# Designing a minibinder for an archaeal secondary thiamine-phosphate synthase enzyme

Target sequence: MIINKSLKINSNSNFQIIDITNEISRILDEIKFNEPNSISNGILTIFTKHSTSAIVVNENERGLLSDFEFILDELVADKNNYAHDRIDNNASSHLKSFLLGSSETIPIVDGKIDLGTWQSIFFVELDGPRRNRTIDLVFIGE

Starting binder: GYRREADALYRRLQRRVDRAIRDSGGNYSLLLRVQDENLKRAQRFYQRVKARKDDPEAQRVAEAFKRRYLELADSFKEYIDRVKDRNRDRDR

Folding the sequences together gives this model.
Amino acid sequence: MIINKSLKINSNSNFQIIDITNEISRILDEIKFNEPNSISNGILTIFTKHSTSAIVVNENERGLLSDFEFILDELVADKNNYAHDRIDNNASSHLKSFLLGSSETIPIVDGKIDLGTWQSIFFVELDGPRRNRTIDLVFIGE
Amino acid sequence: GYRREADALYRRLQRRVDRAIRDSGGNYSLLLRVQDENLKRAQRFYQRVKARKDDPEAQRVAEAFKRRYLELADSFKEYIDRVKDRNRDRDR
Repeated sequence: MIINKSLKINSNSNFQIIDITNEISRILDEIKFNEPNSISNGILTIFTKHSTSAIVVNENERGLLSDFEFILDELVADKNNYAHDRIDNNASSHLKSFLLGSSETIPIVDGKIDLGTWQSIFFVELDGPRRNRTIDLVFIGE
Repeated sequence: GYRREADALYRRLQRRVDRAIRDSGGNYSLLLRVQDENLKRAQRFYQRVKARKDDPEAQRVAEAFKRRYLELADSFKEYIDRVKDRNRDRDR
């Protein structure tokens, strides 16, 4: 069985780490309300539809998230005569997205998103603020 | 009727959440168990009432109950996250 859902979120700053774990858990709970025997074991693939954003999984700890932002800025300078900045003024946002990736795949076990205790699913805004950022959720299983 | 059943079930599930918050002592595993048990009870009621396909009132009650329960469950998930954060140093 394959179930496709979409999550839309707004960002309110240029860089923003948004924990979407509970939103995804609610979507799965609602799927199971409608069809209680659907998607007991399988996978969830999470994909951002925007090339200036990313999907990552890590710990939702304030210090770690601050370090994450710091290291991205060290790796990708905001300005560096990037060729893309001749067209759009957001080359660094695209480059950060290249480094982080656009998707994550997570097991579903016993009808639940099988994350470790300290793992959260993040949408990372790299070129905000933006409205109606779209994240595809594809649930595959039995 | 189904509306009275839905209200009664919702109140019982809400009381179970309130008791868990009051009495768990920050026991993360206990909170998760209460959440799982509540979800299963809510799903069983929803499926039974929703099965009355030719009863428009039953359909409305089932959908309203689902929406209301999912809001309660979201609030409880947020509380459970705060408990997890408070217990972080103990689990490292």

All structures and binding effects here are model predictions, not experimental findings.

## 1. Gln43→Trp

Gln43, in binder helix 2, rests against target Lys32 and Phe33. Does Gln43→Trp improve on the starting design, the current lead?

Prediction: No, it binds far more poorly, and no reliable pose emerges. The bulky indole may not fit here.

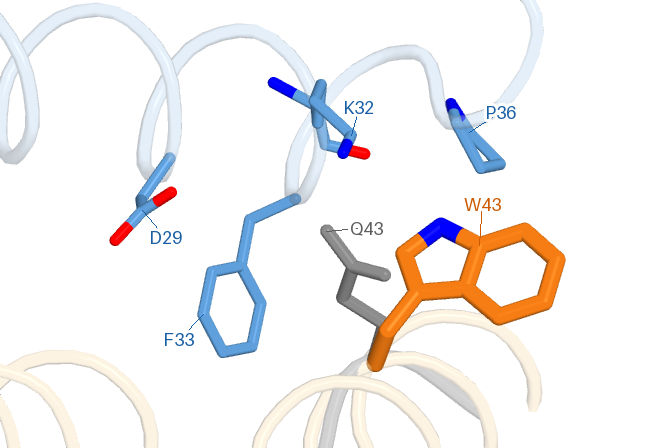
Gln43→Trp overlaid on the earlier pose near target Lys32 and Phe33, with the old side chain gray, the new one orange and target residues blue. Each close-up shows one of several predicted models, with close polar atoms joined by dashes; the description keeps to bonds found in a majority of the models.

## 2. Tyr46→Asn and Asp74→Glu

Binder Tyr46 touches target Phe33 and hydrogen-bonds to Asn34, while Asp74, in binder helix 3, forms a salt bridge with target Arg26. Weaker or stronger with both mutations?

Prediction: Much weaker, with no dependable placement. Losing the ring or lengthening the acid could be responsible.

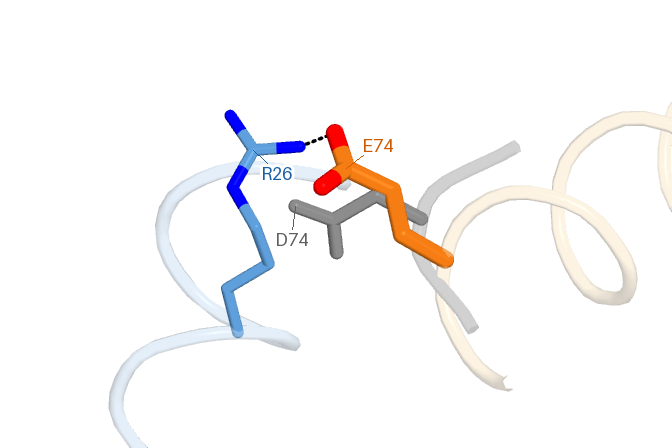
Asp74→Glu beside target Arg26.

## 3. Lys66→Leu

Lys66, in binder helix 3, pairs with target Glu30, touches Phe33 and hydrogen-bonds to Asn34. Does Lys66→Leu loosen or tighten the grip?

Prediction: It loosens it greatly, leaving the pose uncertain. Leucine can make neither polar interaction, which probably explains the loss.

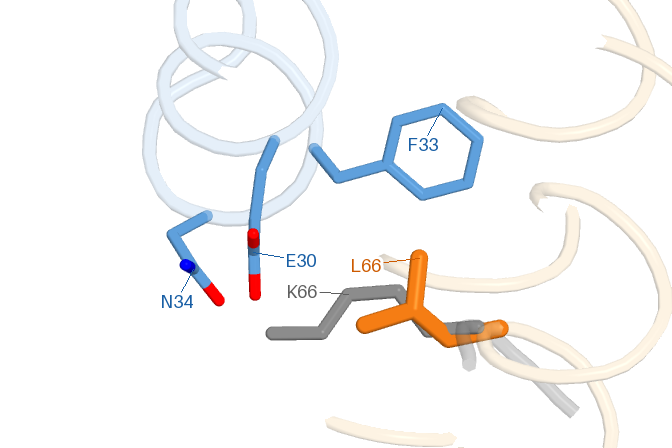
Lys66→Leu near target Glu30, Phe33 and Asn34.

## 4. Asp74→Gly and Glu78→Gln

Binder Asp74 pairs with target Arg26, while binder Glu78 has no lasting contact. Is this double variant a better binder?

Prediction: No, it is far poorer and has no trustworthy pose. Glycine removes a salt bridge and may destabilize the helix, though the two mutations cannot be separated.

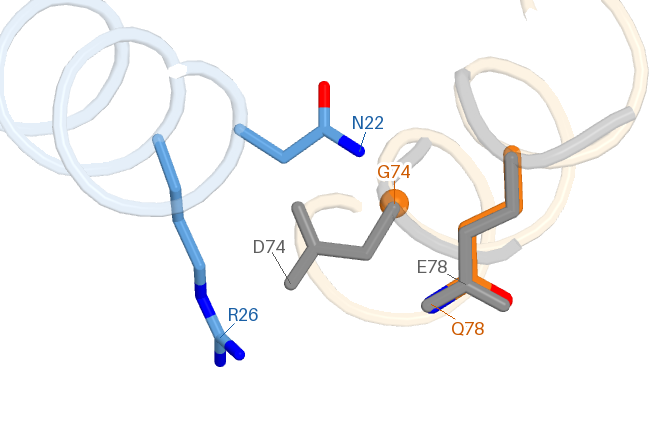
Asp74→Gly and Glu78→Gln near target Asn22 and Arg26.

## 5. Glu71→Asp

Glu71, in binder helix 3, makes no steady contact with the target. Weaker or stronger with Glu71→Asp?

Prediction: Stronger, and this variant becomes the current lead. Asp71 forms a salt bridge with target Arg26, suggesting that the shorter side chain positions its charge better.

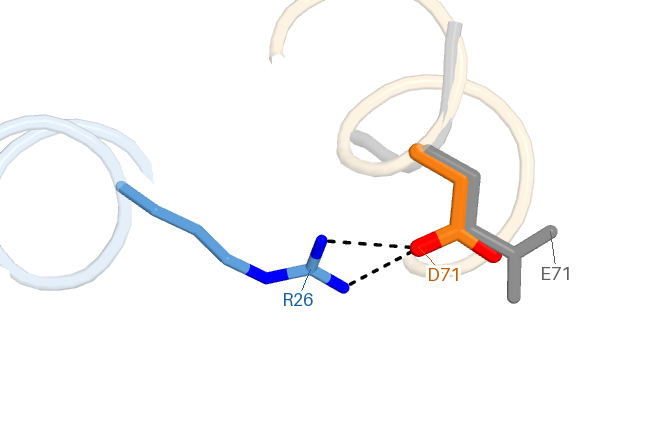
Glu71→Asp beside target Arg26.

## 6. Glu78→Asp

Binder Glu78 now grazes target Asn22. What does Glu78→Asp do to the grip?

Prediction: Essentially nothing, so the current lead stays. Asp78 is just as peripheral. Elsewhere, binder Asp36 settles against target Lys112, and binder Arg92 loses a salt bridge to target Glu59.

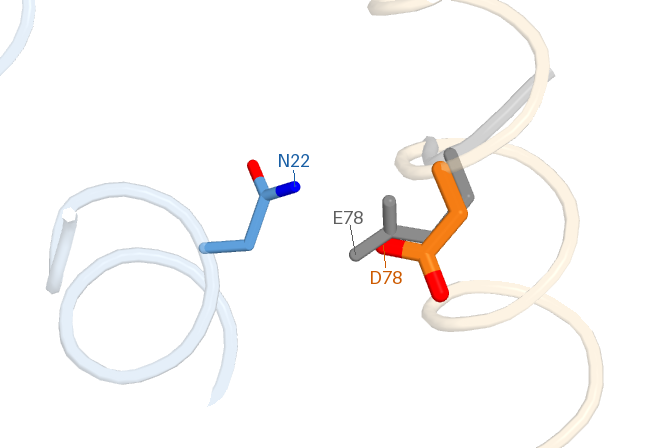
Glu78→Asp beside target Asn22.

## 7. Arg92→Lys

Arg92, the binder's last residue, pairs with target Glu59. Does Arg92→Lys make a better binder?

Prediction: No, they are on par, and arginine stays. Lysine keeps the positive charge and the salt bridge.

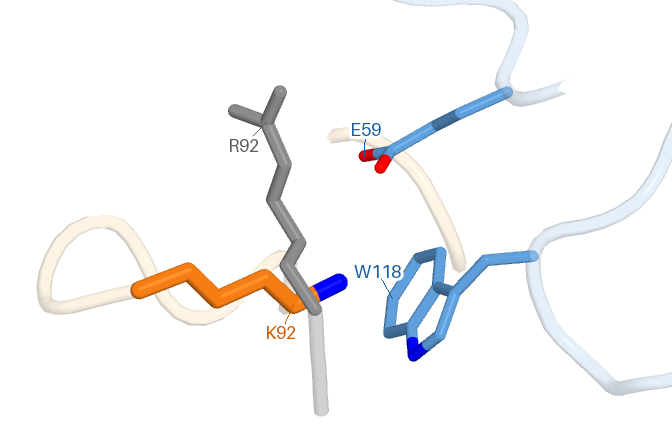
Arg92→Lys near target Glu59 and Trp118, with the old binder overlaid on the new pose.

## 8. Asp74→Tyr

Binder Asp74 lies against target Arg26 and pairs with its charge. Weaker or stronger with Asp74→Tyr?

Prediction: Weaker. Tyrosine touches target Asn22, Glu23 and Arg26 and hydrogen-bonds to Glu23, but the salt bridge is gone. Binder Lys77 also trades target Ser25 and Asp29 for Asn22. The added contacts apparently cannot replace the lost charge pairs.

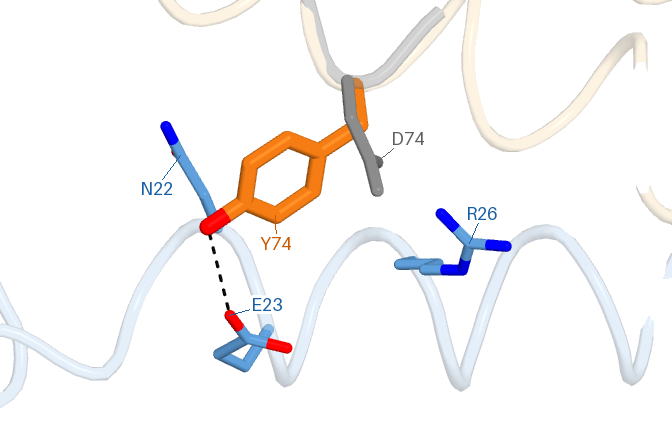
Asp74→Tyr near target Asn22, Glu23 and Arg26.

## 9. Lys84→Arg

Lys84, in binder helix 3, hydrogen-bonds to the backbone of target Thr117 and leans on Trp118. Does Lys84→Arg weaken or strengthen the hold?

Prediction: It strengthens it, and the current lead now carries Asp71 and Arg84. Arginine keeps both interactions and also lies against target Thr117. Its broad guanidinium group may suit this loop, although the contacts change little.

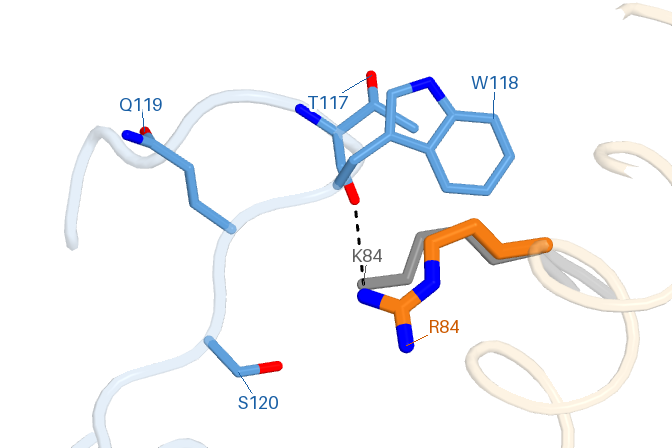
Lys84→Arg near target Thr117 and Trp118.

## 10. Glu78→Asp

With Arg84 in place, binder Glu78 still only brushes target Asn22. Is Glu78→Asp an improvement here?

Prediction: No, binding is about equal, and glutamate stays. Asp78 hydrogen-bonds to target Asn22, but an exposed bond may gain little over bonding to water.

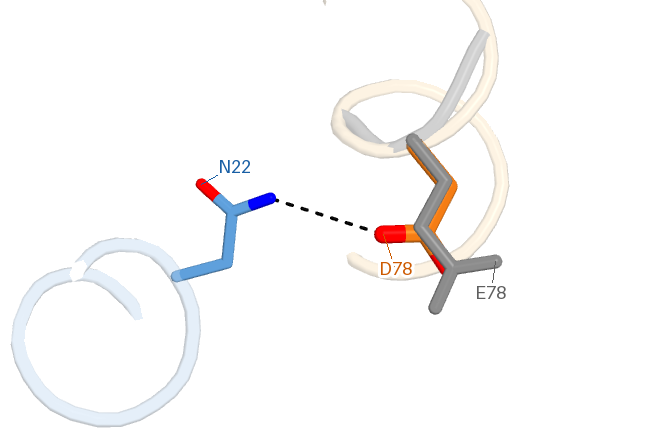
Glu78→Asp beside target Asn22.

## 11. Gln43→Asn and Tyr69→Phe

Binder Gln43 touches target Lys32 and Phe33, and Tyr69, in binder helix 3, also meets that ring. Weaker or stronger with both mutations?

Prediction: Much weaker, with no convincing pose. The shorter amide may not reach, or the lost hydroxyl may matter; neither is tested alone.

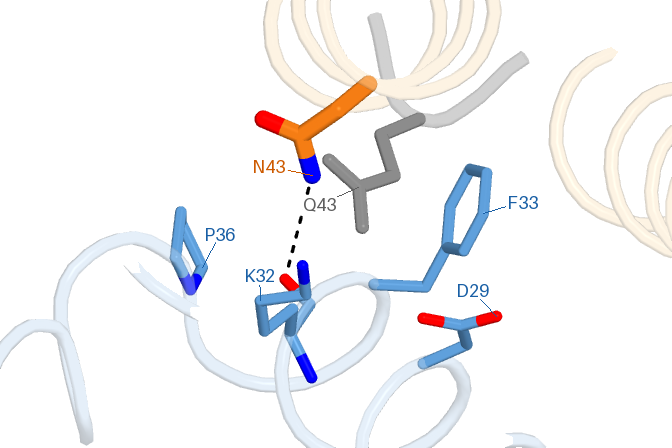
Gln43→Asn near target Lys32 and Phe33.

## 12. Leu70→Phe

Leu70, in binder helix 3, contacts target Arg26, Glu30 and Phe33, with a backbone hydrogen bond to Arg26. Does Leu70→Phe loosen or tighten the grip?

Prediction: It loosens it. The ring also reaches target Asp29, but the backbone bond disappears, as do the links from binder Asp71 to target Arg26 and binder Lys77 to target Ser25. Extra bulk probably disturbs these polar pairings.

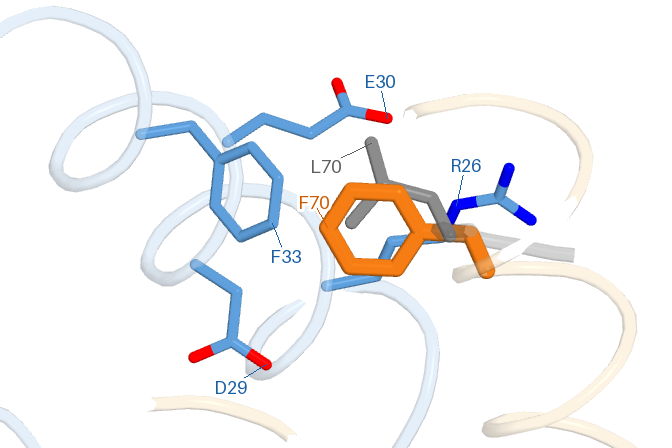
Leu70→Phe among target Arg26, Asp29, Glu30 and Phe33.

## 13. Tyr28→Arg and Leu39→Phe

In binder helix 2, Tyr28 rests on target Thr117, and Leu39 on target Asp29 and Phe33. Does this double variant beat the current lead?

Prediction: Yes, it binds better, and both mutations are carried forward. Arg28 only skims target Thr117, while Phe39 keeps leucine's partners and adds target Lys32. Binder Gln43 shifts to hydrogen-bond with that lysine's backbone and touch target Pro36. Fuller packing is a plausible cause, but neither mutation can be credited alone.

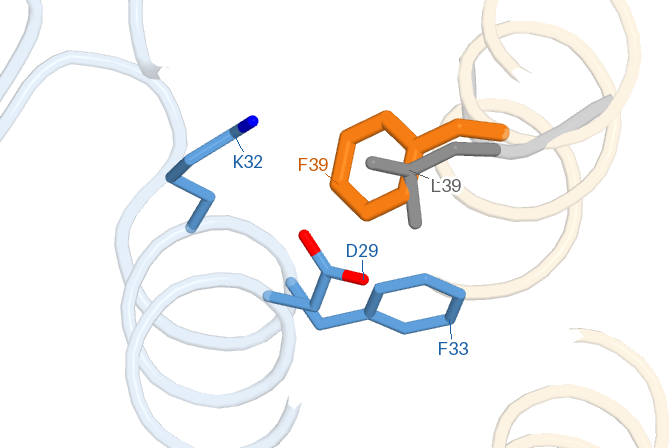
Leu39→Phe near target Asp29, Lys32 and Phe33.

## 14. Arg92→Lys

Binder Arg92 now touches target Trp118 as well as pairing with Glu59. Weaker or stronger with Arg92→Lys?

Prediction: Neither, and arginine stays. Lys92 makes no persistent contact, so this chain end probably contributes little.

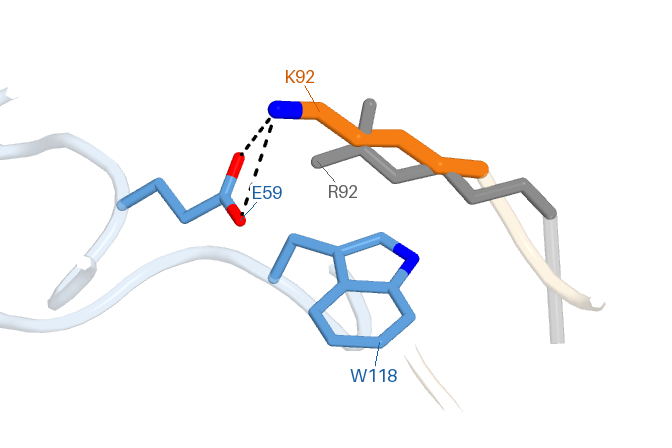
Arg92→Lys near target Glu59 and Trp118.

## 15. Phe39→Tyr

Binder Phe39 sits against target Asp29, Lys32 and Phe33. What does Phe39→Tyr do to the grip?

Prediction: It weakens it. Tyrosine hydrogen-bonds to the backbone of target Asp29 and Phe33 but leaves Lys32, and binder Arg92 loses its salt bridge. Accommodating the hydroxyl may cost more than the new bonds return.

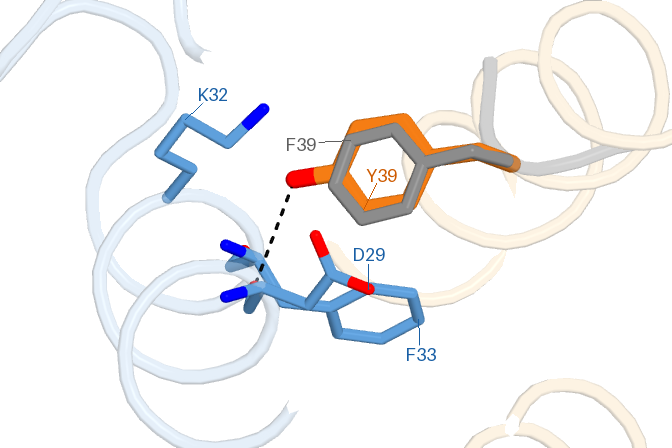
Phe39→Tyr near target Asp29, Lys32 and Phe33.

## 16. Arg88→Leu

Arg88, in binder helix 3, pairs with target Glu59 and lies against Glu61 and Trp118. Does Arg88→Leu give a better binder?

Prediction: No, a poorer one. Leucine keeps no steady contact, probably because it lacks the reach and charge for this acidic loop.

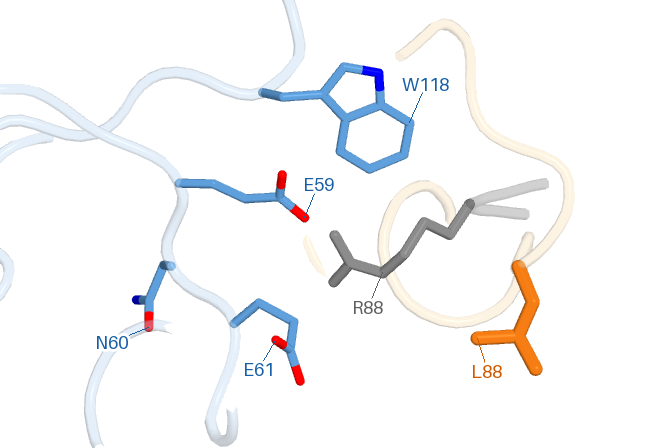
Arg88→Leu near target Glu59, Glu61 and Trp118.

## 17. Arg28→Tyr and Leu70→Phe

Binder Arg28 grazes target Thr117, and binder Leu70 rests on target Glu30. Weaker or stronger with both mutations?

Prediction: Weaker. Tyr28 regains its packing on target Thr117, and Phe70 spreads across target Arg26, Asp29, Glu30 and Phe33. Binder Lys66 and Asp71 both lose their salt bridges. The resemblance to variant 12 implicates Phe70, leaving the role of position 28 unresolved.

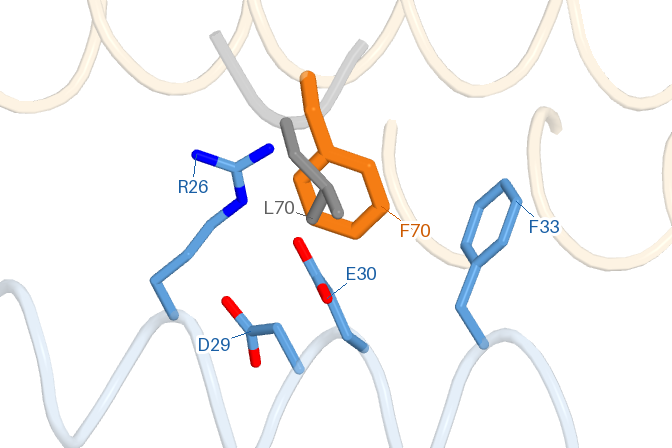
Leu70→Phe among target Arg26, Asp29, Glu30 and Phe33.

## 18. Phe39→Tyr and Asp74→Asn

Binder Phe39 contacts target Asp29, Lys32 and Phe33, while binder Asp74 pairs with target Arg26. Do these mutations loosen or tighten the grip?

Prediction: They loosen it greatly. Tyr39 retains only target Phe33, Asn74 scarcely reaches target Asn22 and Arg26, and binder Lys77 loses its hydrogen bond to target Ser25. The drop exceeds that for Tyr39 alone, suggesting that neutralizing Asp74 adds to the damage.

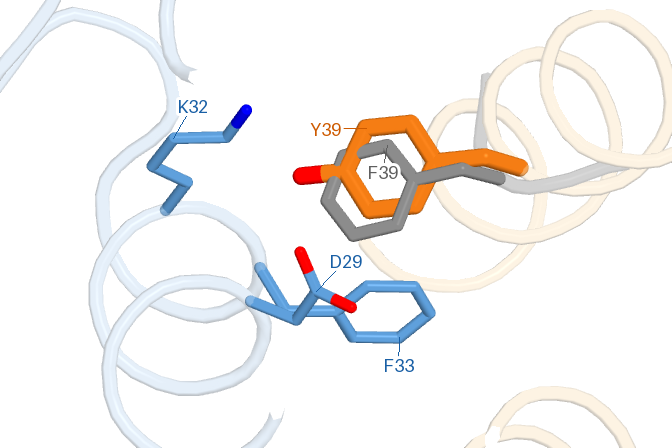
Phe39→Tyr near target Asp29, Lys32 and Phe33.

## What this target wants from a binder

Variant 13 is the best overall, combining Tyr28→Arg, Leu39→Phe, Glu71→Asp and Lys84→Arg. It is predicted to bind far better than the starting design, with a confidently modelled interface.

Final binder: GYRREADALYRRLQRRVDRAIRDSGGNRSLLLRVQDENFKRAQRFYQRVKARKDDPEAQRVAEAFKRRYLDLADSFKEYIDRVRDRNRDRDR

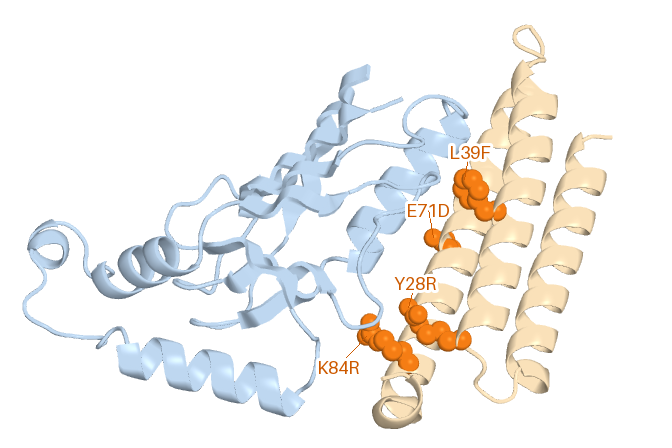
The final complex, with the target pale blue, the binder pale orange and side chains that differ from the start as orange spheres.

The predictions favor surrounding target Phe33 with binder Phe39, Ala42, Gln43, Tyr46 and Tyr69. Position 39 does better with phenylalanine than tyrosine, while binder Gln43 and Gln47 supply hydrogen bonds to the target backbone.

Around that core, they favor complementary charges. Binder Asp71 and Asp74 meet target Arg26, binder Lys66 meets target Glu30, binder Lys77 meets target Asp29, and binder Asp36 meets target Lys112. Binder arginines at 84 and 88 suit the target loops bearing Thr117, Trp118 and Glu59. Binder positions 78 and 92 tolerate the charge-preserving swaps tried.

The predictions disfavor large rings at binder positions 43 and 70, leucine in place of Lys66 or Arg88, and removing the charge of Asp74. Extra contacts seem a poor trade when they displace these salt bridges.